Designing an antibody against a DUF4926 domain

How can an antibody grip a surface where acidic side chains lie among leucines and exposed backbone? Charged and polar groups give up water reluctantly and need partners in return, while leucines need a close nonpolar fit. This is the problem posed by a site on a DUF4926 domain-containing protein from Bacillota. All structures and outcomes here come from prediction, not measurement, and may not reflect real binding.

Target sequence: MLKEYDVVRAKSDLNPLIPRGTKGAVMLILHENPNKYEVEFVDENGETLELLTVGDDDLELVEN

Starting antibody Fv: VH: EVQLVESGGGLVQPGGSLRLSCAASGFTLSFYYIHWVRQAPGKGLEWVASIRPKLGKTYYADSVKGRFTISADTSKNTAYLQMNSLRAEDTAVYYCARLILSSSPFSQSYWGQGTLVTVSS VL: DIQMTQSPSSLSASVGDRVTITCRASQSINRWLAWYQQKPGKAPKLLIYSADNLQSGVPSRFSGSRSGTDFTLTISSLQPEDFATYYCQQYLNLDSLTFGQGTKVEIK

Predicted starting complex, target first:
Amino acid sequence: MLKEYDVVRAKSDLNPLIPRGTKGAVMLILHENPNKYEVEFVDENGETLELLTVGDDDLELVEN
Amino acid sequence: EVQLVESGGGLVQPGGSLRLSCAASGFTLSFYYIHWVRQAPGKGLEWVASIRPKLGKTYYADSVKGRFTISADTSKNTAYLQMNSLRAEDTAVYYCARLILSSSPFSQSYWGQGTLVTVSS
Amino acid sequence: DIQMTQSPSSLSASVGDRVTITCRASQSINRWLAWYQQKPGKAPKLLIYSADNLQSGVPSRFSGSRSGTDFTLTISSLQPEDFATYYCQQYLNLDSLTFGQGTKVEIK
């Protein structure tokens, strides 16, 4: 289960603005079982691209 | 739960103005696109305007540019559509919507009940 | 702007019929297409996202498919509650959404 402010990346193309590999941060945990998150995806400058509602299967945790 | 409630519709003469409100509950409005979509009697859906409140970005259909202004007040969790220089062809039910469309199974479509705007002499 | 051309504008069908509705995009939109159902006096309801993914809680008789810029919504066996108007909507361009003009499905 991801935690608030975990850094993640998209496992696949999630929408036209968010291709696979796009980084984001978990902003909210909306639900458990199944896990449901609000994720803010950002460009290479850290500027917001999209805020999406996604689950565990849409994301991978970025190791720091 | 997520709710969107439109208000402010009514009867107005051509050339007049009207301000619609979209009160959101169950989510923080400033994080999302909020859309206005209208439907003239017996006709299809027509996108009107969108706002990304956190980014301060607004988008308009060509048919309403220069006449309509979309805005948001994050302290009231409410979006607005200011409609000026109204024409008969603006007569429609106006919906506000939060659309989170992706390839995820958590894609979502939340719409208000709609508010009727009638522009008639 | 991306134009969505929907056909037919209306159709009459009986319960149990297979119904097919087509939507053509004026340019490539990849899989970024949604299908909605709307009943009189109600807001639209999302049926299909990403061209062919069924929204949770939508009956399995609904399906979507894509071939290039042509998209199809199919109802395999029409039920009484399926008499409604159906819309496609592209979301390749999130700054300028566009809908098809709608297809009204009526009882024969």
């Amino acid at each position: 289960m991801l935690k608030e402010y975990d850094v993640v990346r998209a496992k696949s193309d999630l929408n036209p603005l968010i291709p696979r590999g796009t980084k984001g941060a978990v902003m909210l945990i909306l639900h458990e079982n199944p896990n449901k998150y609000e994720v803010e995806f950002v460009d290479e400058n850290g500027e917001t691209l999209e805020l999406l509602t996604v689950g565990d299967d849409d994301l991978e945790l970025v190791e720091n | 739960e997520v709710q969107l409630v439109e208000s402010g519709g009514g009867l107005v003469q051509p050339g007049g103005s009207l301000r619609l409100s979209c009160a959101a509950s169950g989510f923080t409005l400033s994080f999302y696109y909020i859309h206005w979509v209208r439907q003239a009697p017996g006709k299809g859906l027509e996108w009107v305007a969108s706002i990304r409140p956190k980014l301060g970005k607004t988008y308009y259909a060509d048919s309403v540019k220069g006449r309509f202004t979309i805005s948001a007040d994050t302290s009231k969790n409410t979006a607005y559509l200011q409609m000026n220089s109204l024409r008969a062809e603006d007569t429609a039910v106006y919906y506000c919507a939060r659309l989170i469309l992706s390839s995820s199974p958590f894609s979502q479509s939340y719409w208000g009940q709609g508010t009727l705007v009638t522009v008639s002499s | 702007d991306i134009q969505m051309t929907q056909s037919p504008s209306s159709l009459s069908a009986s319960v149990g019929d297979r119904v097919t509705i087509t939507c053509r995009a004026s340019q490539s939109i990849n899989r970024w297409l949604a299908w909605y159902q709307q009943k009189p006096g109600k807001a639209p309801k999302l049926l299909i996202y990403s061209a062919d993914n069924l929204q949770s809680g939508v009956p399995s008789r609904f399906s979507g498919s894509r071939s290039g810029t042509d998209f199809t919504l199919t109802i395999s066996s029409l039920q009484p509650e399926d008499f409604a108007t159906y819309y496609c909507q592209q979301y390749l361009n999130l700054d300028s959404l566009t809908f098809g003009q709608g297809t009204k499905v009526e009882i024969k």

Binder residues carry H: for the heavy chain or L: for the light chain, and unprefixed residues belong to the target. Numbering is sequential along each chain. At the start, the first two heavy-chain loops face the strands bearing Glu38, Glu50 and Leu51. The third reaches Leu52 through Asp58 and shares the Asp13 to Leu17 loop with the light chain.

With H:Tyr32→Phe, H:Arg52→Leu, H:Phe106→Pro and L:Trp32→Ile in place, the binder is predicted to fall far below the starting design, our first running best. No reliable pose emerges, so only the old contacts can guide us. The substitutions remove a hydrogen bond to Glu38, a salt bridge to Glu50, and the rings lying against Val54 and Pro16. Any of these could matter.

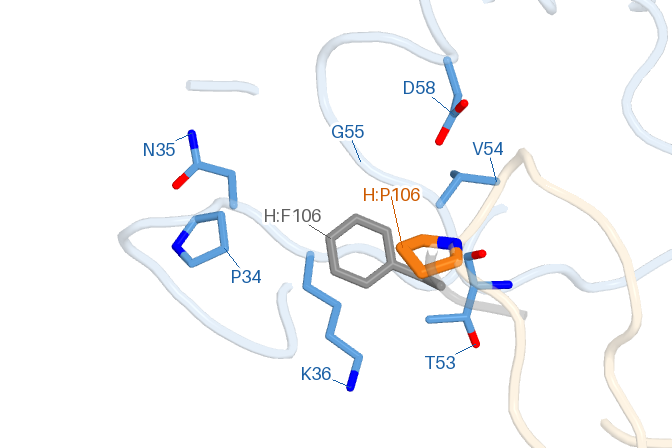
H:Phe106→Pro, overlaid on the earlier pose near Lys36, Thr53 and Val54, with the old side chain gray, the new one orange and target residues blue. Dashes in these pictures mark polar contacts in a single prediction; the description keeps to bonds found in a majority of the models.

Following L:Trp32→Phe and L:Leu92→Tyr, the modelled complex shows severely impaired binding. Again its geometry is uncertain. The tryptophan covers Asp13 through Pro16, and the leucine also touches Pro16. A smaller ring and a bulkier neighbor may fit this loop poorly, although their effects cannot be separated.

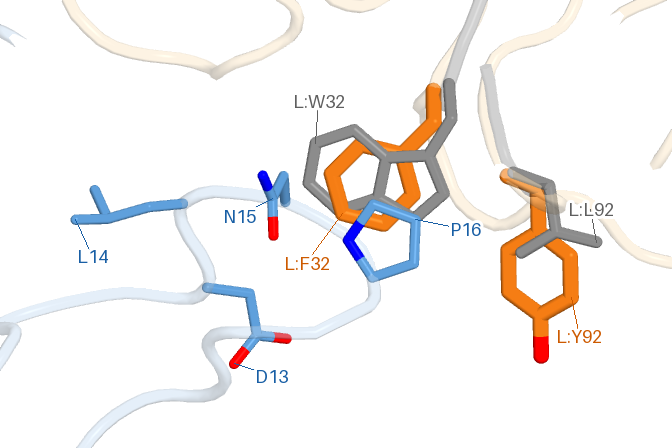
L:Trp32→Phe and L:Leu92→Tyr beside Asp13, Leu14, Asn15 and Pro16.

Next come H:Lys54→Pro, H:Leu101→Glu, H:Ser103→Asn and L:Leu94→His. Predicted affinity worsens. Proline gives up the salt bridge to Glu40, and histidine leaves Leu17. H:Asn103 preserves the bonds to the Asp13 and Leu14 backbone, while H:Glu101 adds a backbone hydrogen bond to Asn15. The losses presumably outweigh that gain.

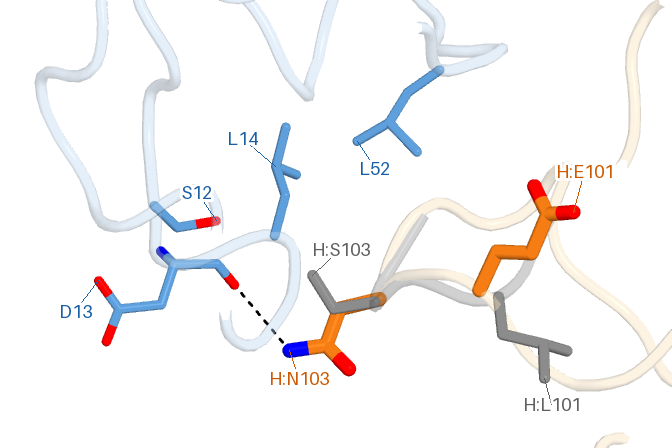
H:Ser103→Asn and H:Leu101→Glu near Asp13, Leu14 and Leu52.

With H:Arg52→Asn, H:Ile100→Leu, H:Ser103→Arg and L:Trp32→Lys, the binder is expected to underperform the running best by a wide margin. It cannot be placed with confidence. Long, flexible cations replace a small backbone-binding serine and a flat ring at the same target loop, which may be disruptive. The old contacts with Glu50, Leu52 and Thr53 are also at risk.

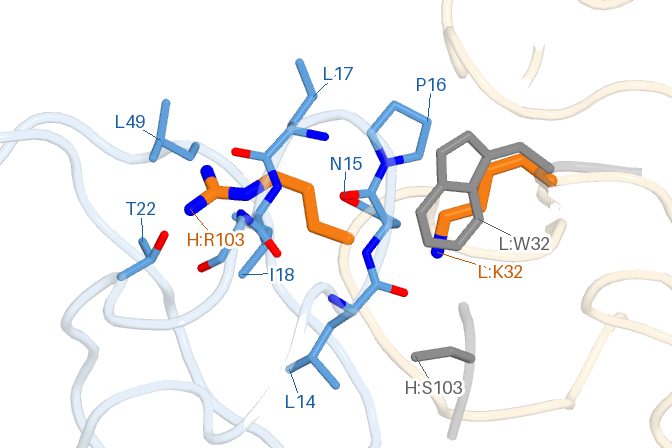
H:Ser103→Arg and L:Trp32→Lys, overlaid on the earlier pose near Leu14, Asn15 and Pro16.

Following H:Arg52→Gln and H:Phe106→Tyr, the complex shows improved predicted binding, and both substitutions are carried forward. Tyrosine keeps the ring against Lys36, Val54 and Gly55, trades Thr53 for Pro34, and hydrogen-bonds to Asp57. Glutamine surrenders the bonds to Leu49 and Glu50 and only grazes Leu51, and H:Lys54 loses Glu40. The new hydroxyl is an attractive explanation, but this pair does not isolate it.

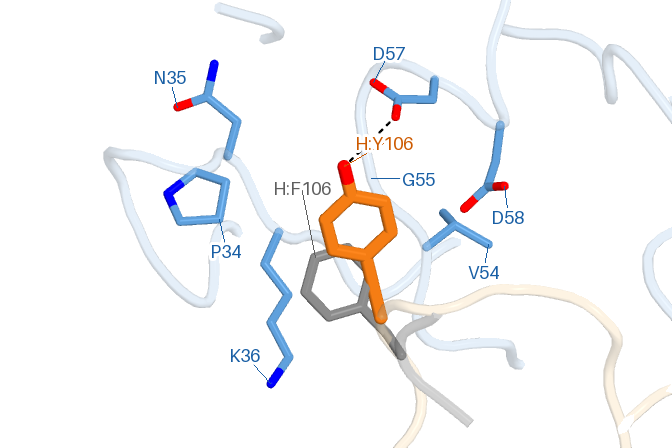
H:Phe106→Tyr among Pro34, Lys36, Val54 and Asp57.

H:Ser107→Asp is tested alone. Computed affinity improves, making this the running best. Serine hydrogen-bonds to the backbone of Thr53, whereas aspartate simply rests against that residue. These contacts do not explain the gain.

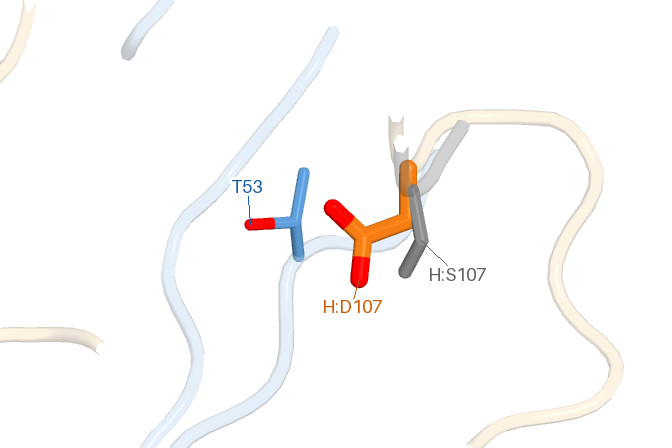
H:Ser107→Asp next to Thr53.

With H:Tyr33→His, H:Ser103→Asn, H:Tyr106→Phe and H:Asp107→Leu in place, the binder is predicted to trail the running best badly. No dependable pose is found. The hydroxyls that bond to Glu50 and Asp57 are gone, as is the aspartate beside Thr53. Asparagine at H:103 and phenylalanine at H:106 have each appeared in well-defined complexes, so neither prevents docking in every setting.

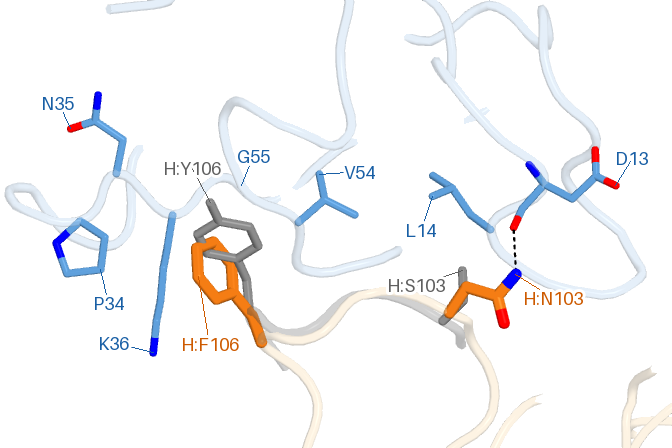
H:Tyr106→Phe and H:Ser103→Asn with Asp13, Leu14, Lys36 and Val54.

Following L:Leu94→Tyr, modelled binding is strongly impaired. Tyrosine retains the leucine's contacts with Pro16 and Leu17 and even adds a hydrogen bond to Asn15. Elsewhere, however, H:Lys57 loses its salt bridge to Glu50 and H:Ser104 its bond to the Thr53 backbone. The larger ring may shift the whole binder, a reminder to look beyond the substituted residue.

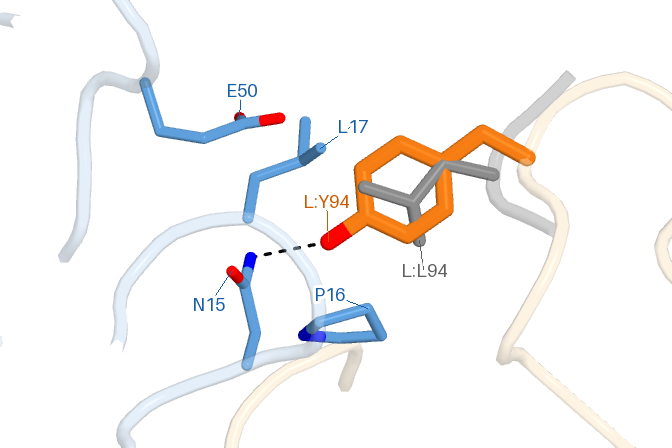
L:Leu94→Tyr near Asn15, Pro16, Leu17 and Glu50.

The next variant carries L:Trp32→His. Predicted affinity drops sharply. Histidine still reaches Asn15 and Pro16 but no longer Asp13 or Leu14. The heavy chain gains nonpolar contacts while loosening at Thr53 and Asp58. This single substitution suggests that the loop needs the breadth of tryptophan's fused rings, consistent with the earlier isoleucine, phenylalanine and lysine variants.

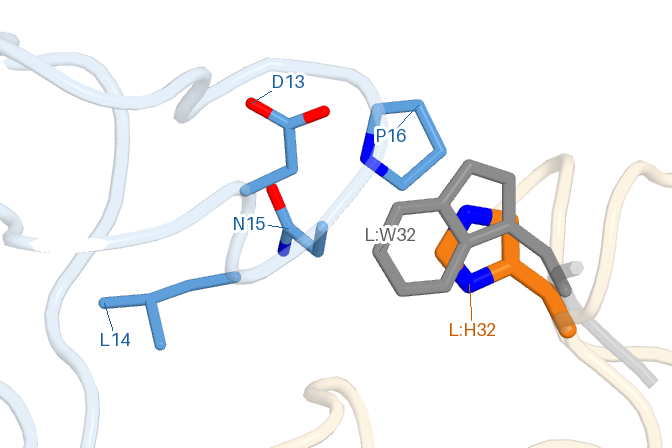
L:Trp32→His alongside Asp13, Leu14, Asn15 and Pro16.

With H:Lys54→Arg and H:Leu55→Asp, the binder is expected to do much worse than the running best. Lysine lies against Leu51, and leucine against Thr48, Glu50 and Leu51, but neither replacement keeps a stable contact. H:Tyr33 also loses its hydrogen bond to Glu50. Repulsion between the new aspartate and Glu50 could contribute.

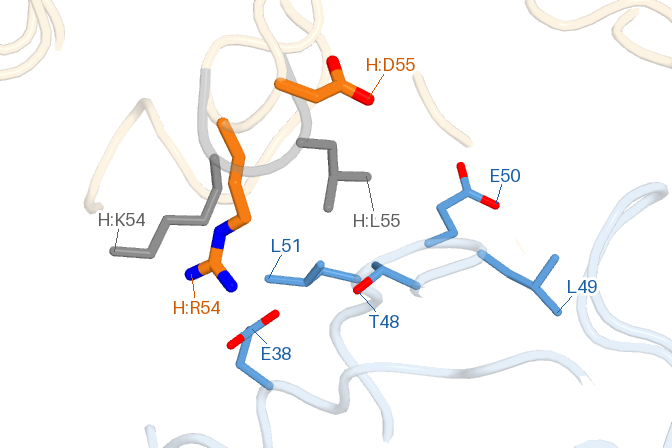
H:Leu55→Asp and H:Lys54→Arg near Thr48, Glu50 and Leu51.

Following H:Phe31→Asp, H:Tyr33→Arg, H:Leu55→Lys and H:Ile100→His, the complex shows better predicted binding and becomes the running best. Arginine turns a hydrogen bond with Glu50 into a salt bridge as H:Lys57 lets go. Lysine exchanges leucine's broader contact for a hold on Thr48 and its backbone. H:Gln52 now bonds to Glu50 and the Leu49 backbone, and H:Arg98 to Thr53.

H:Asp31 trades Leu28 for Leu51 and sits close to the like-charged Glu38, while H:100 makes no lasting contact before or after. Positive charge and hydrogen-bond donors around Glu50 plausibly drive the gain, but no single substitution can claim it.

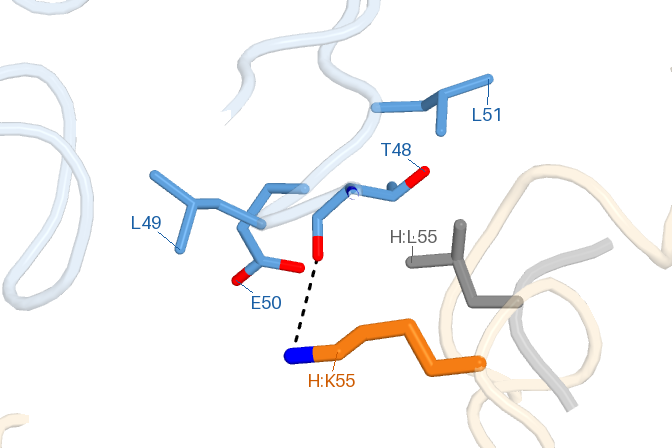
H:Leu55→Lys beside Thr48, Leu49, Glu50 and Leu51.

H:Gln52→Asn is paired with H:Ser104→Leu. Computed affinity falls steeply. Asparagine, one carbon shorter, appears unable to reach Leu49 and Glu50. Leucine still touches Val54 but has no hydroxyl for Asp58. H:Asp31 and H:Tyr32 lose Glu38 as well, so the damage extends beyond the substituted positions.

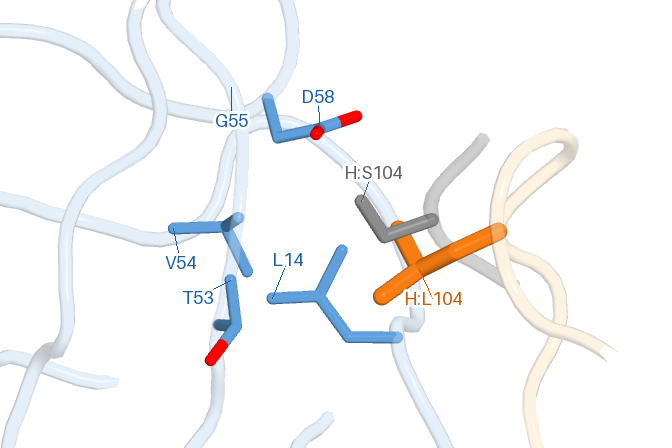
H:Ser104→Leu near Thr53, Val54 and Asp58.

With H:Asp107→Leu in place, the binder is predicted to underperform the running best. Both side chains touch Thr53, but H:Arg98 loses its hydrogen bond to that residue and H:Ser103 loses one to the Leu14 backbone. Since aspartate outranks both serine and leucine, its charge may help organize the binder's own loop.

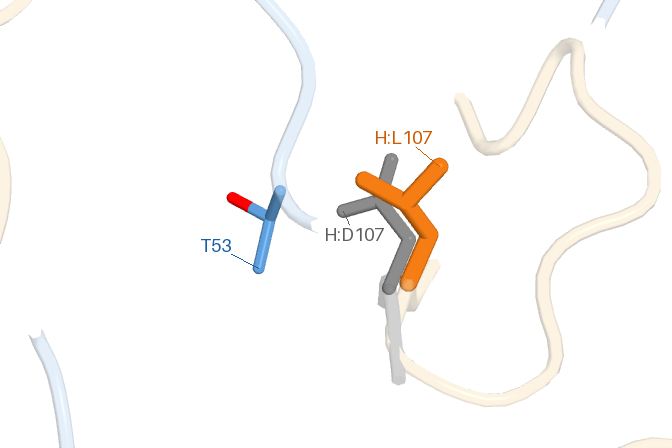
H:Asp107→Leu next to Thr53.

Following H:Lys55→Glu, H:Ser102→Thr, H:Ser104→Thr and H:Tyr106→Phe, modelled binding is greatly weakened. Glutamate stays against Thr48 but cannot donate to its backbone, and phenylalanine keeps the ring contacts without the bond to Asp57. H:Thr102 only brushes Leu52, while H:Thr104 holds Asp58 but leaves Val54. Even conservative substitutions can shed contacts, and these losses probably add up.

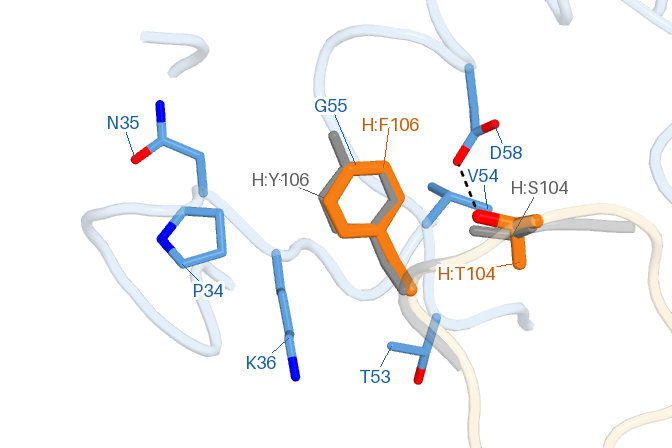
H:Tyr106→Phe and H:Ser104→Thr among Lys36, Val54, Gly55 and Asp58.

Another variant combines H:Ser104→His and L:Leu94→Thr. Predicted affinity is far lower. Histidine touches Asp58 without the serine's hydrogen bond or its contact with Val54. Threonine keeps Leu17 but loses Pro16, which L:Tyr91 picks up. H:Ser103 also loses side-chain bonds to the target backbone, suggesting that extra bulk at H:104 may disturb its neighbor.

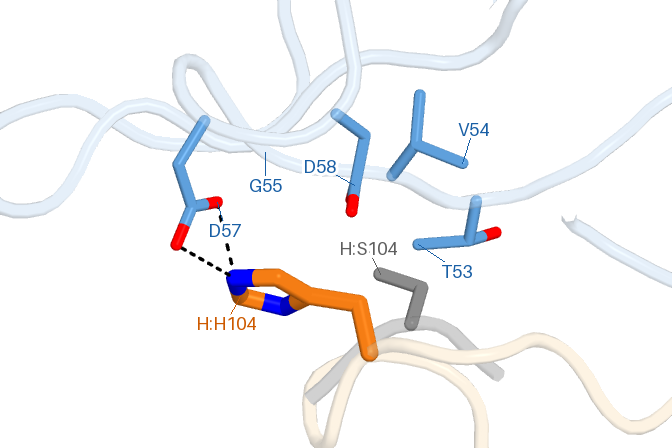
H:Ser104→His near Val54, Asp57 and Asp58.

With H:Leu101→Phe, H:Ser102→Pro, H:Ser103→Asp and H:Asp107→Gly, the binder is expected to fall well short of the running best. H:Asp103 abandons the backbone of Asp13 and Leu14, perhaps because a carboxylate cannot donate hydrogen bonds as serine can. Proline moves from Leu52 to Leu14, and glycine scarcely meets Thr53. New bonds from H:Phe101 to Asn15 and H:His100 to Thr53 apparently do not compensate.

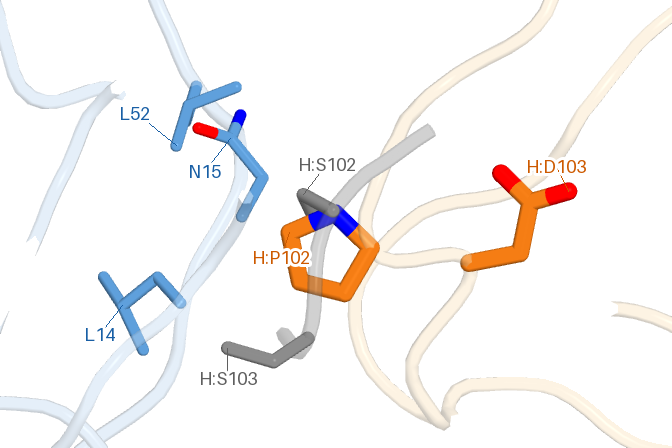
H:Ser103→Asp and H:Ser102→Pro near Leu14, Asn15 and Leu52, with the old binder overlaid on the new pose.

The overall best design carries H:Phe31→Asp, H:Tyr33→Arg, H:Arg52→Gln, H:Leu55→Lys, H:Ile100→His, H:Phe106→Tyr and H:Ser107→Asp, with the light chain unchanged. It is predicted to bind far better than the start, and its interface is modelled with confidence.

Final sequence: VH: EVQLVESGGGLVQPGGSLRLSCAASGFTLSDYRIHWVRQAPGKGLEWVASIQPKKGKTYYADSVKGRFTISADTSKNTAYLQMNSLRAEDTAVYYCARLHLSSSPYDQSYWGQGTLVTVSS VL: DIQMTQSPSSLSASVGDRVTITCRASQSINRWLAWYQQKPGKAPKLLIYSADNLQSGVPSRFSGSRSGTDFTLTISSLQPEDFATYYCQQYLNLDSLTFGQGTKVEIK

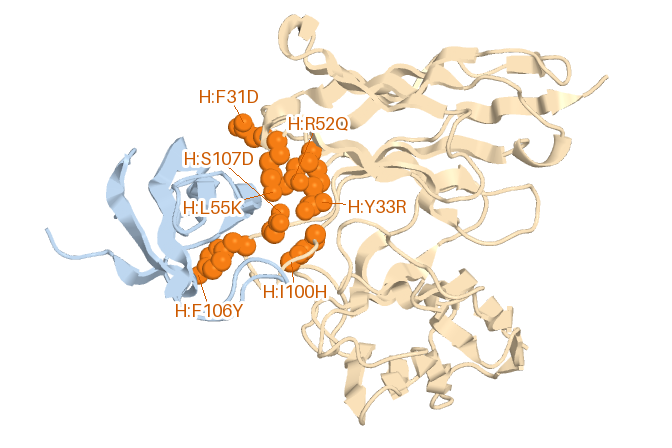
The final complex, with the target pale blue, the binder pale orange and side chains that differ from the start as orange spheres.

What does this target want? At the Asp13 to Leu17 loop, the predictions favor a broad tryptophan at L:32, leucines at L:92 and L:94, and a small hydrogen-bond donor at H:103. Around Thr48 to Glu50, they favor donors with reach, namely H:Arg33, H:Gln52 and H:Lys55, with H:Lys54 against Leu51 and H:Tyr32 bonded to Glu38. From Thr53 to Asp58, they favor H:Asp107 beside Thr53, a compact H:Ser104 for Asp58, and H:Tyr106, whose ring covers the surface while its hydroxyl meets Asp57.

The predictions argue most directly against shrinking L:Trp32, enlarging L:Leu94 or putting leucine at H:107. More tentatively, because these came with other substitutions, they disfavor acids at H:55, charge at H:103, a shorter side chain at H:52 and anything larger than serine at H:104.